# Mutating a helical minibinder against FliW

The starting design was an 83-residue helical minibinder directed at FliW, a flagellar biosynthesis protein from an unclassified Helicobacter.

Target sequence: MIFEIVSPILGFEDIKVLELKKIDDFFVNITTNNGLSWTLVNPFVLRKYSFDIPLYAQILLDMQKDSSIEVYCMVVLQNPLEDSKVNFLAPLIFNMYNKKAIQVVFSSLDYPEFAKFQPLKEFVK

Starting design: MLQEAQAEFLDLMESDDPKEKEDFLEQAKEVLKSDDEQDREQFRGFLKQLRALSKIFSKENGKSSKRYLRIYEALDELLKESQ

Computed backbone of the complex, before any changes:
Amino acid sequence: MIFEIVSPILGFEDIKVLELKKIDDFFVNITTNNGLSWTLVNPFVLRKYSFDIPLYAQILLDMQKDSSIEVYCMVVLQNPLEDSKVNFLAPLIFNMYNKKAIQVVFSSLDYPEFAKFQPLKEFVK
Amino acid sequence: MLQEAQAEFLDLMESDDPKEKEDFLEQAKEVLKSDDEQDREQFRGFLKQLRALSKIFSKENGKSSKRYLRIYEALDELLKESQ
Repeated sequence: MIFEIVSPILGFEDIKVLELKKIDDFFVNITTNNGLSWTLVNPFVLRKYSFDIPLYAQILLDMQKDSSIEVYCMVVLQNPLEDSKVNFLAPLIFNMYNKKAIQVVFSSLDYPEFAKFQPLKEFVK
Repeated sequence: MLQEAQAEFLDLMESDDPKEKEDFLEQAKEVLKSDDEQDREQFRGFLKQLRALSKIFSKENGKSSKRYLRIYEALDELLKESQ
């Protein structure tokens, strides 16, 4: 499934299009034309996770009242897997209806529980 | 490996130990000189992302703001040297 990136991803500002591939209920993979790839994780299966999407991001995503939105966080995989680290502060938001995607970065003052990269084992009980 | 270097850097962001920081910067330079172009570009993008996050966090009030400013400056120097 191919998405247009409507605001630059931190560190990868040259990438304008990505392909999303679902791996399982926890993980997805994104890839680019030049072979770069990242693993993302579904944060809602890991923890209580909610935020207000900023207005600028809603506009760029062309969000509608009935838009189908999926949210994934970048993860740095480790061995063993449960030591992998998740960045909850800078999620990627995907509009599954119009195939637009954006990265937003939240203030750690507004969401102090998002300020740390934390291992997966802390959220799997 | 690239994933191991990424994970070690995340642990370093939680540490204020100068020796651990110096050891990581040396390891980061080795990955940035790798023969594998994909690994270099992937790791460079990861470092740029952390630099941007560190700058954002350094502007927020709190005990960690000075630590993030130092991390930002180290990453900025590392990324400028590797161009």

Two binder helices formed the interface. On helix 1, Q6, A7, L10 and M13 lay against a surface made of target V76, Q78, K85 and F117, while D11 formed a salt bridge with target K85. Helix 3 ran from Q42, hydrogen-bonded to the backbone of target S37, past the target loop containing L10 and G11, to E60, which hydrogen-bonded to target S107 and S108.

All structures and binding outcomes here were computed from models of the complex, not measured. Each design was made from, and compared with, the best one so far, called the template. Residues belong to the binder unless marked as the target's.

## 1. A7W, I56V and E60D

The design carrying A7W, I56V and E60D was predicted to bind worse, and the template was kept. No reliable pose emerged, leaving only the old contacts as clues. Tryptophan may have crowded target Q78, valine offered less surface to target V105, and the shorter aspartate may not have reached target S107 and S108.

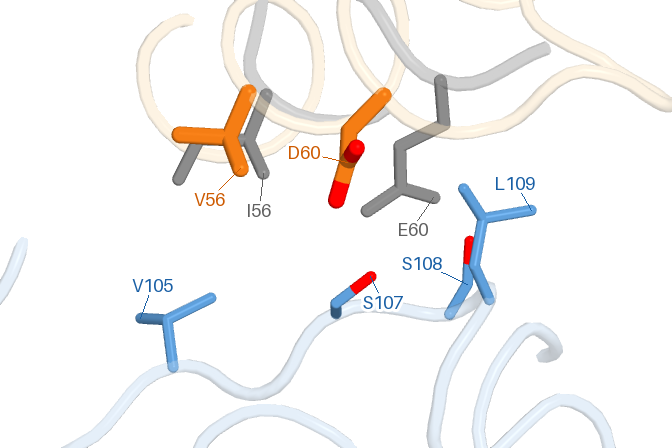
E60D and I56V overlaid on the template's pose near target V105, S107, S108 and L109, with old side chains gray, new ones orange and target residues blue. These views use one predicted model apiece and draw its polar contacts as dashes; only those that persist from model to model count as bonds in the text.

## 2. L50Q and G62S

With L50Q and G62S, the binder was predicted to bind far better, and this design became the template. Glutamine rested on target F117 as leucine had, while adding a polar tip; loop position 62 had no steady contact before or after. Elsewhere, F9, L10 and F57 gained packing on target F117, Q78 and V105, respectively, although A7 left target Q78 and the D11 salt bridge disappeared. The interface seems to have resettled, but these contacts did not show which mutation mattered.

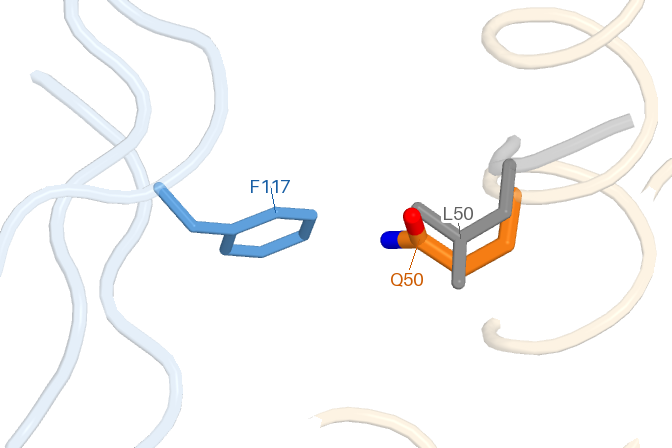
L50Q beside target F117.

## 3. E8M, M13F and F57H

E8M, M13F and F57H together gave a design predicted to bind better, and all three were carried forward. M13 had only grazed target F117, whereas phenylalanine packed against it, replacing the contact from F9. This aromatic pairing plausibly helped, though it was not tested alone. Histidine at 57 reduced the old packing on target L89, V105 and K116 to light touches around that site, and position 8 stayed off the interface.

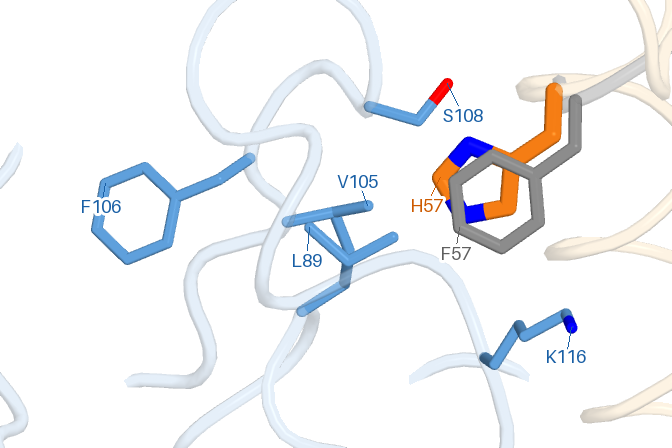
F57H among target L89, V105, F106, S108 and K116.

## 4. Q49K, Q50N and E60L

Combining Q49K, Q50N and E60L produced a design predicted to bind far worse, so it was dropped. Its placement on the target was uncertain. In the template, Q49 had hydrogen-bonded to the backbone of target L10, and E60 to target S108. Lysine changed the shape and charge of the first side chain, and leucine removed the polar end of the second. Asparagine also shortened position 50, which had only brushed target F117.

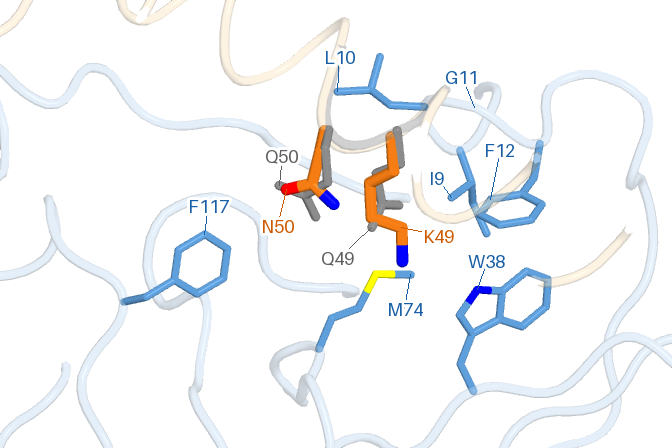
Q49K and Q50N overlaid on the template's pose near target L10, G11, F12, M74 and F117.

## 5. Q50V and S62L

The Q50V and S62L design was predicted to bind far worse and was set aside. Leucine turned a glancing contact with target L109 into real packing, and H57 gained contact with target K116, but valine at 50 had no steady partner. Valine is short, nonpolar and poorly suited to helices, which may have contributed. Extra hydrophobic contact did not guarantee a better prediction.

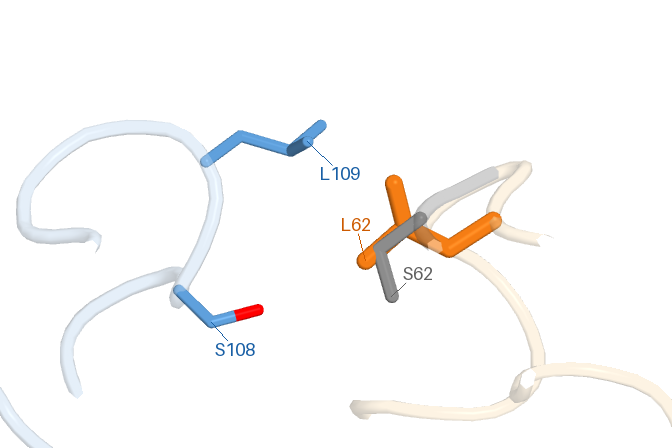
S62L beside target S108 and L109.

## 6. Q49H, Q50I and L53E

Q49H, Q50I and L53E left the binder predicted to bind far worse, with no dependable pose, and the template stood. L53 had nestled against target L10 and V105, a nonpolar setting where burying glutamate would probably be costly. The loss of both glutamines, including the one bonded to the target backbone, could also have counted.

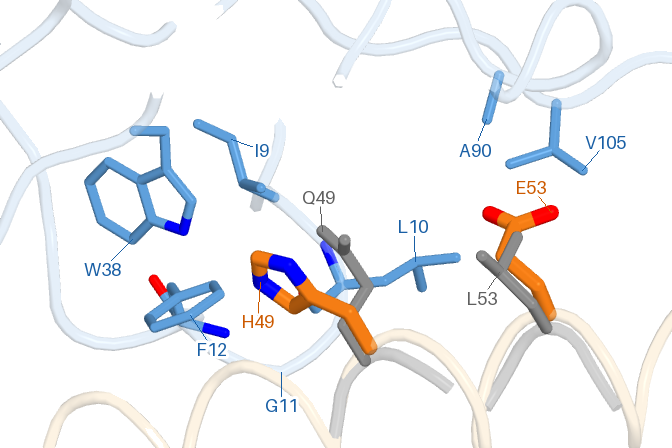
Q49H and L53E overlaid on the template's pose near target L10, F12, A90 and V105.

## 7. Q6D and L10A

A design with Q6D and L10A was predicted to bind far worse and went no further. L10 had touched target V76, Q78, K85 and F117, of which alanine retained only K85. Aspartate still packed on target V76, but placed a charge against a nonpolar side chain. Helix 3 also traded contacts, with Q42 leaving target L36. The pair could not reveal either mutation's own cost.

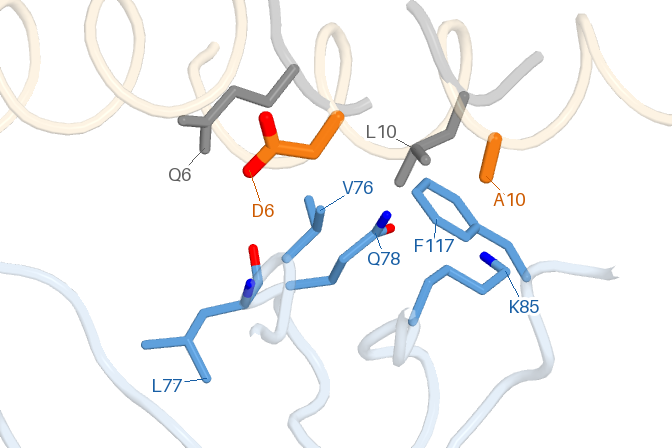
L10A and Q6D near target V76, Q78, K85 and F117.

## 8. L10A, Q50L and E60I

When L10A was joined by Q50L and E60I, the design was predicted to bind far worse and was discarded. The model could not place it convincingly. Isoleucine lacks the carboxylate with which E60 engaged target S108, a plausible liability, but the design also shrank position 10 and undid the earlier change at 50.

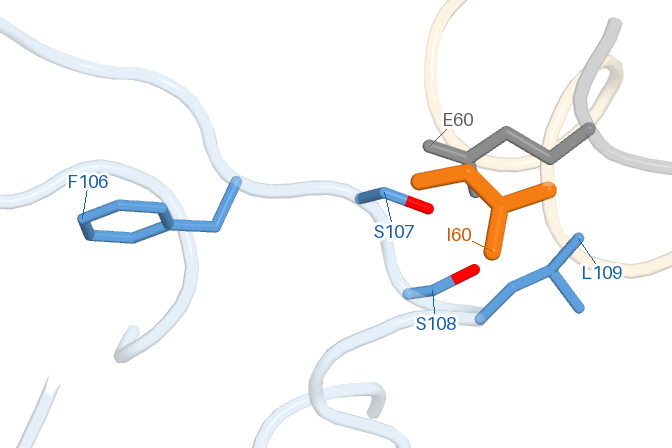
E60I overlaid on the template's pose near target F106, S107, S108 and L109.

## 9. Q3T and Q50V

Q3T with Q50V was predicted to bind far worse, leaving the template in place. Threonine packed on target L77 but lost glutamine's hydrogen bond to its backbone. Valine this time touched target F117, and the D11 salt bridge returned, while F13 and Q6 lost their packing on target F117 and V76. The poor predictions for both Q50V designs cast suspicion on valine, though neither isolated it.

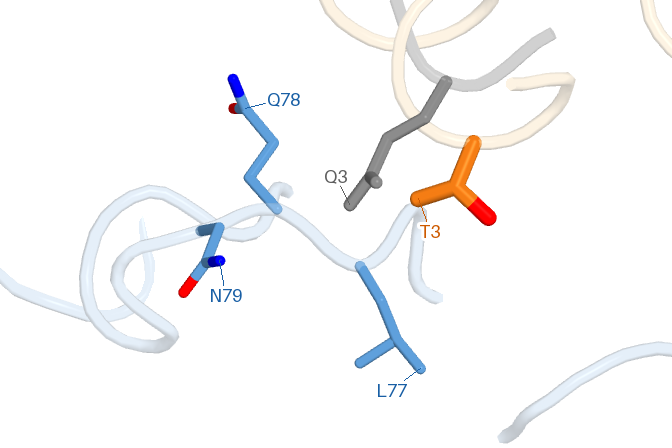
Q3T near target L77, Q78 and N79.

## 10. G45V, Q49K and E60F

The binder bearing G45V, Q49K and E60F was predicted to bind far worse and was not retained. No trustworthy pose was found. G45 had skimmed target G11 and F12, perhaps leaving little room for valine. The other mutations again replaced hydrogen-bonding side chains that faced the target loops.

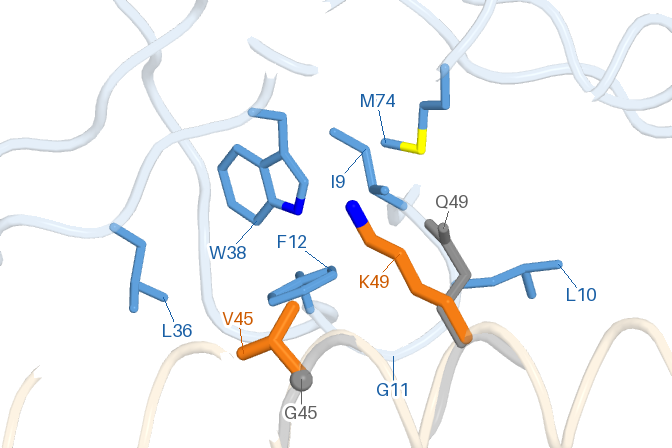
Q49K and G45V overlaid on the template's pose near target L10, G11, F12 and M74.

## 11. L53P and S62N

After L53P and S62N, the design was predicted to bind far worse, without a settled pose, and was rejected. Proline seemed the likelier cause: it lacks the backbone NH a helix needs, and it removed the leucine lying against target L10 and V105. S62 had made only faint contact with target S108 and L109.

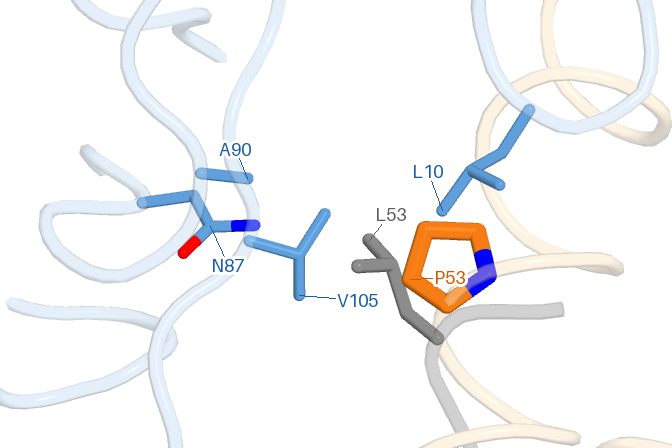
L53P near target L10, N87, A90 and V105.

## 12. F13H, Q42N and K48V

F13H, Q42N and K48V yielded a design predicted to bind worse, so the template remained. Histidine still packed on target F117, and valine on target G11. The clearest change was at 42, where glutamine had packed on target L36 and hydrogen-bonded to the backbone of target S37. Asparagine, one carbon shorter, hardly reached either, suggesting that length mattered here.

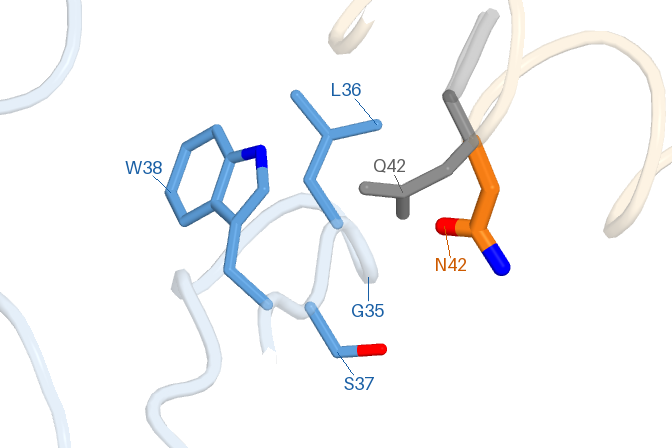
Q42N beside target G35, L36, S37 and W38.

## 13. Q3E and Q49I

Introducing Q3E and Q49I gave a design predicted to bind far worse, and neither was kept. Isoleucine packed on target F12, W38 and M74 but gave up the hydrogen bond to the backbone of target L10. Glutamate, whose side chain cannot donate as glutamine's does, lost the bond to the backbone of target L77. Q38 also lost its bond to target G35. The new packing apparently could not compensate.

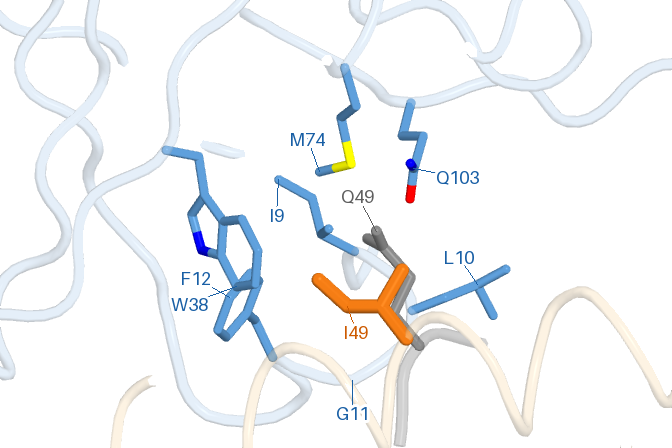
Q49I among target L10, F12, W38 and M74.

## 14. L10A and E14Y

L10A paired with E14Y was predicted to bind better, and this design became the template. E14 had made no steady contact, whereas tyrosine packed on target K85 and F117 and hydrogen-bonded to the F117 backbone. Alanine kept contact with target V76, K85 and F117, while A7 and D11 engaged target Q78 and F9 returned to target F117. Packing by Q6 and K48 was lost.

L10A had appeared in designs 7 and 8, so its effect may depend on its companions. One reading is that alanine left room for tyrosine a helical turn away, although neither was tested alone.

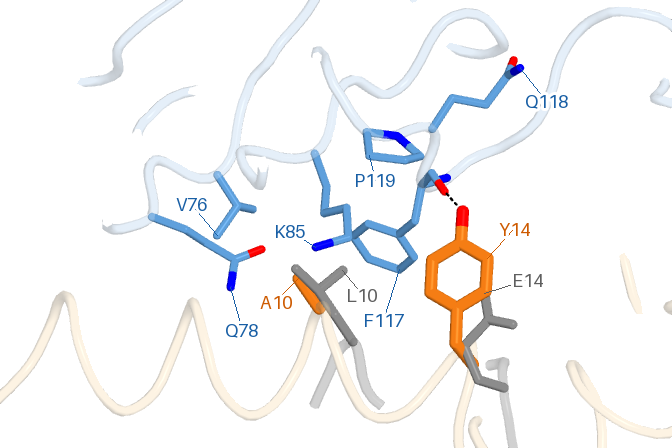
L10A and E14Y near target V76, Q78, K85 and F117.

## 15. Q6I and S54L

The Q6I and S54L design was predicted to bind far worse and was abandoned. Isoleucine packed more fully on target V76, but A10 and F46 lost contact with that residue, and D11 lost its hydrogen bond to target Q78. S54 had hydrogen-bonded to target K116; leucine, with no side-chain oxygen for the lysine, scarcely touched it.

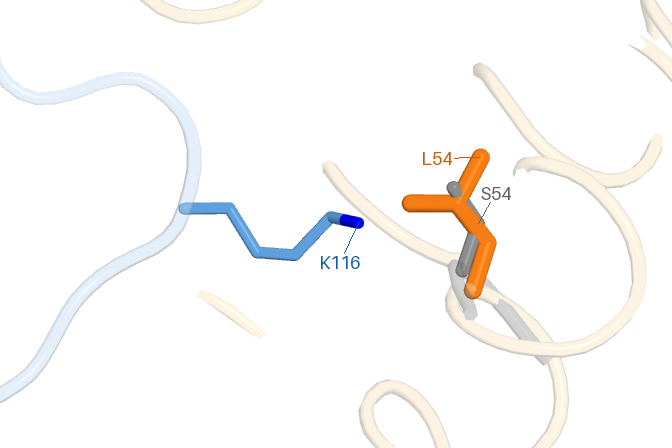
S54L beside target K116.

## 16. Q6I and S82N

With Q6I and S82N, the binder was predicted to bind worse, and the template was unchanged. Isoleucine again packed on target V76, and Q49 gained contact with target M74, so the contacts did not explain the decline. Since position 82 had no steady contact, Q6I was the likelier cause. The larger drop in design 15 then suggested an additional cost from S54L.

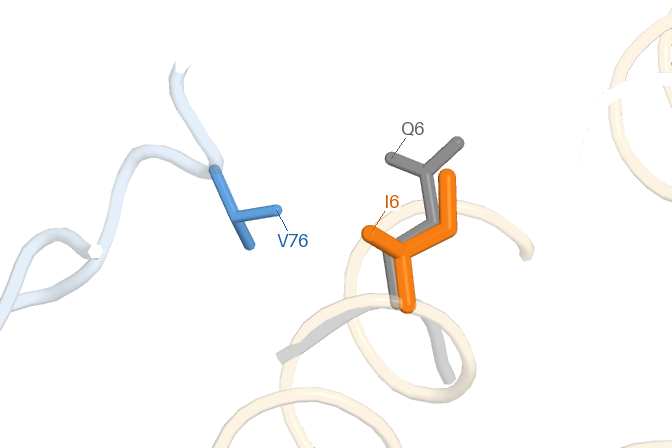
Q6I beside target V76.

## 17. D23A, E30A and K66P

D23A, E30A and K66P gave a design predicted to bind about as well as the template, which was retained. None of these positions on helices 2 and 4 held a steady target contact before or after, probably explaining why even proline was tolerated.

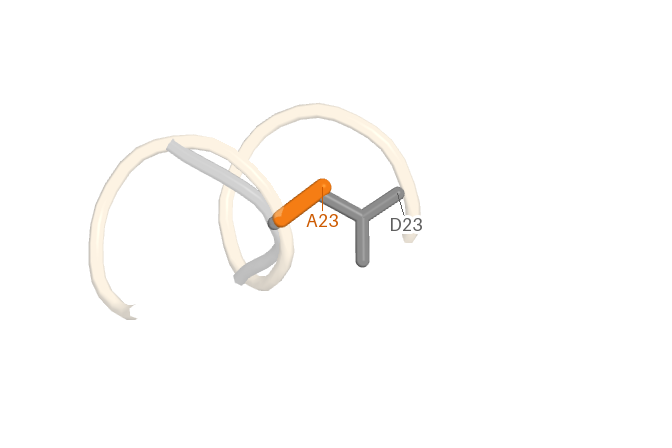
D23A, with no target residue close enough to be drawn.

## 18. L25V and E41L

The design with L25V and E41L was predicted to bind much the same and was not adopted. Position 25 stayed off the interface. E41 had packed on target L36, while leucine only brushed target F12 and L36, suggesting that this contact contributed little.

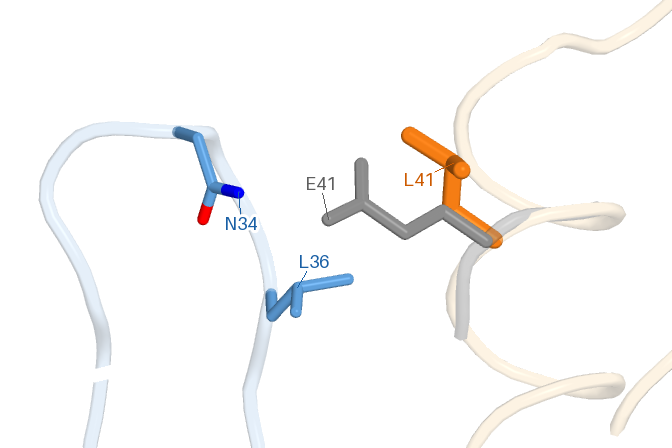
E41L near target N34 and L36.

## What the predictions favored

The best design overall was design 14, which carried E8M, L10A, M13F, E14Y, L50Q, F57H and G62S. It had a confidently modeled interface and was predicted to bind far better than the start.

Final design: MLQEAQAMFADLFYSDDPKEKEDFLEQAKEVLKSDDEQDREQFRGFLKQQRALSKIHSKENSKSSKRYLRIYEALDELLKESQ

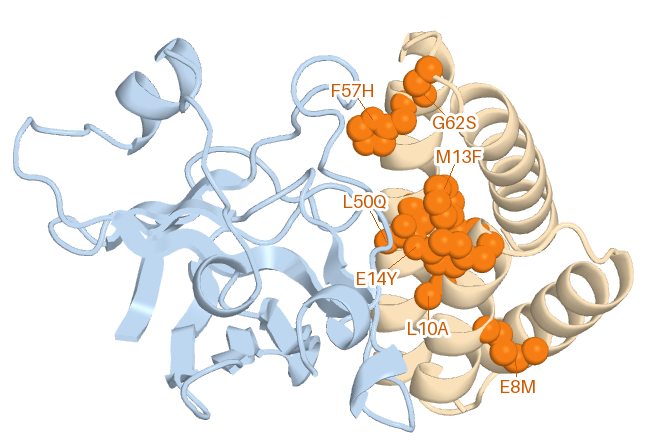
The final complex, with the target pale blue, the binder pale orange and side chains that differ from the start as orange spheres.

On helix 1, the predictions favored aromatic side chains around target F117: F9, F13 and Y14, with alanine at 10 when tyrosine accompanied it. D11 supplied an acidic partner for target K85.

On helix 3, they favored nonpolar L53 and I56 against target V105, with L53 also covering target L10, flanked by polar side chains of the right reach. Q42 and Q49 bonded to the backbone of target S37 and L10, Q50 and S54 to target K116, and E60 to target S108.

The predictions disfavored designs that shortened these polar residues or made them hydrophobic, put charge or proline at 53, or placed aspartate or isoleucine at 6. Because mutations always came in groups, these preferences remain inferences, but added packing at the expense of hydrogen bonds to the target was repeatedly a poor trade in the models.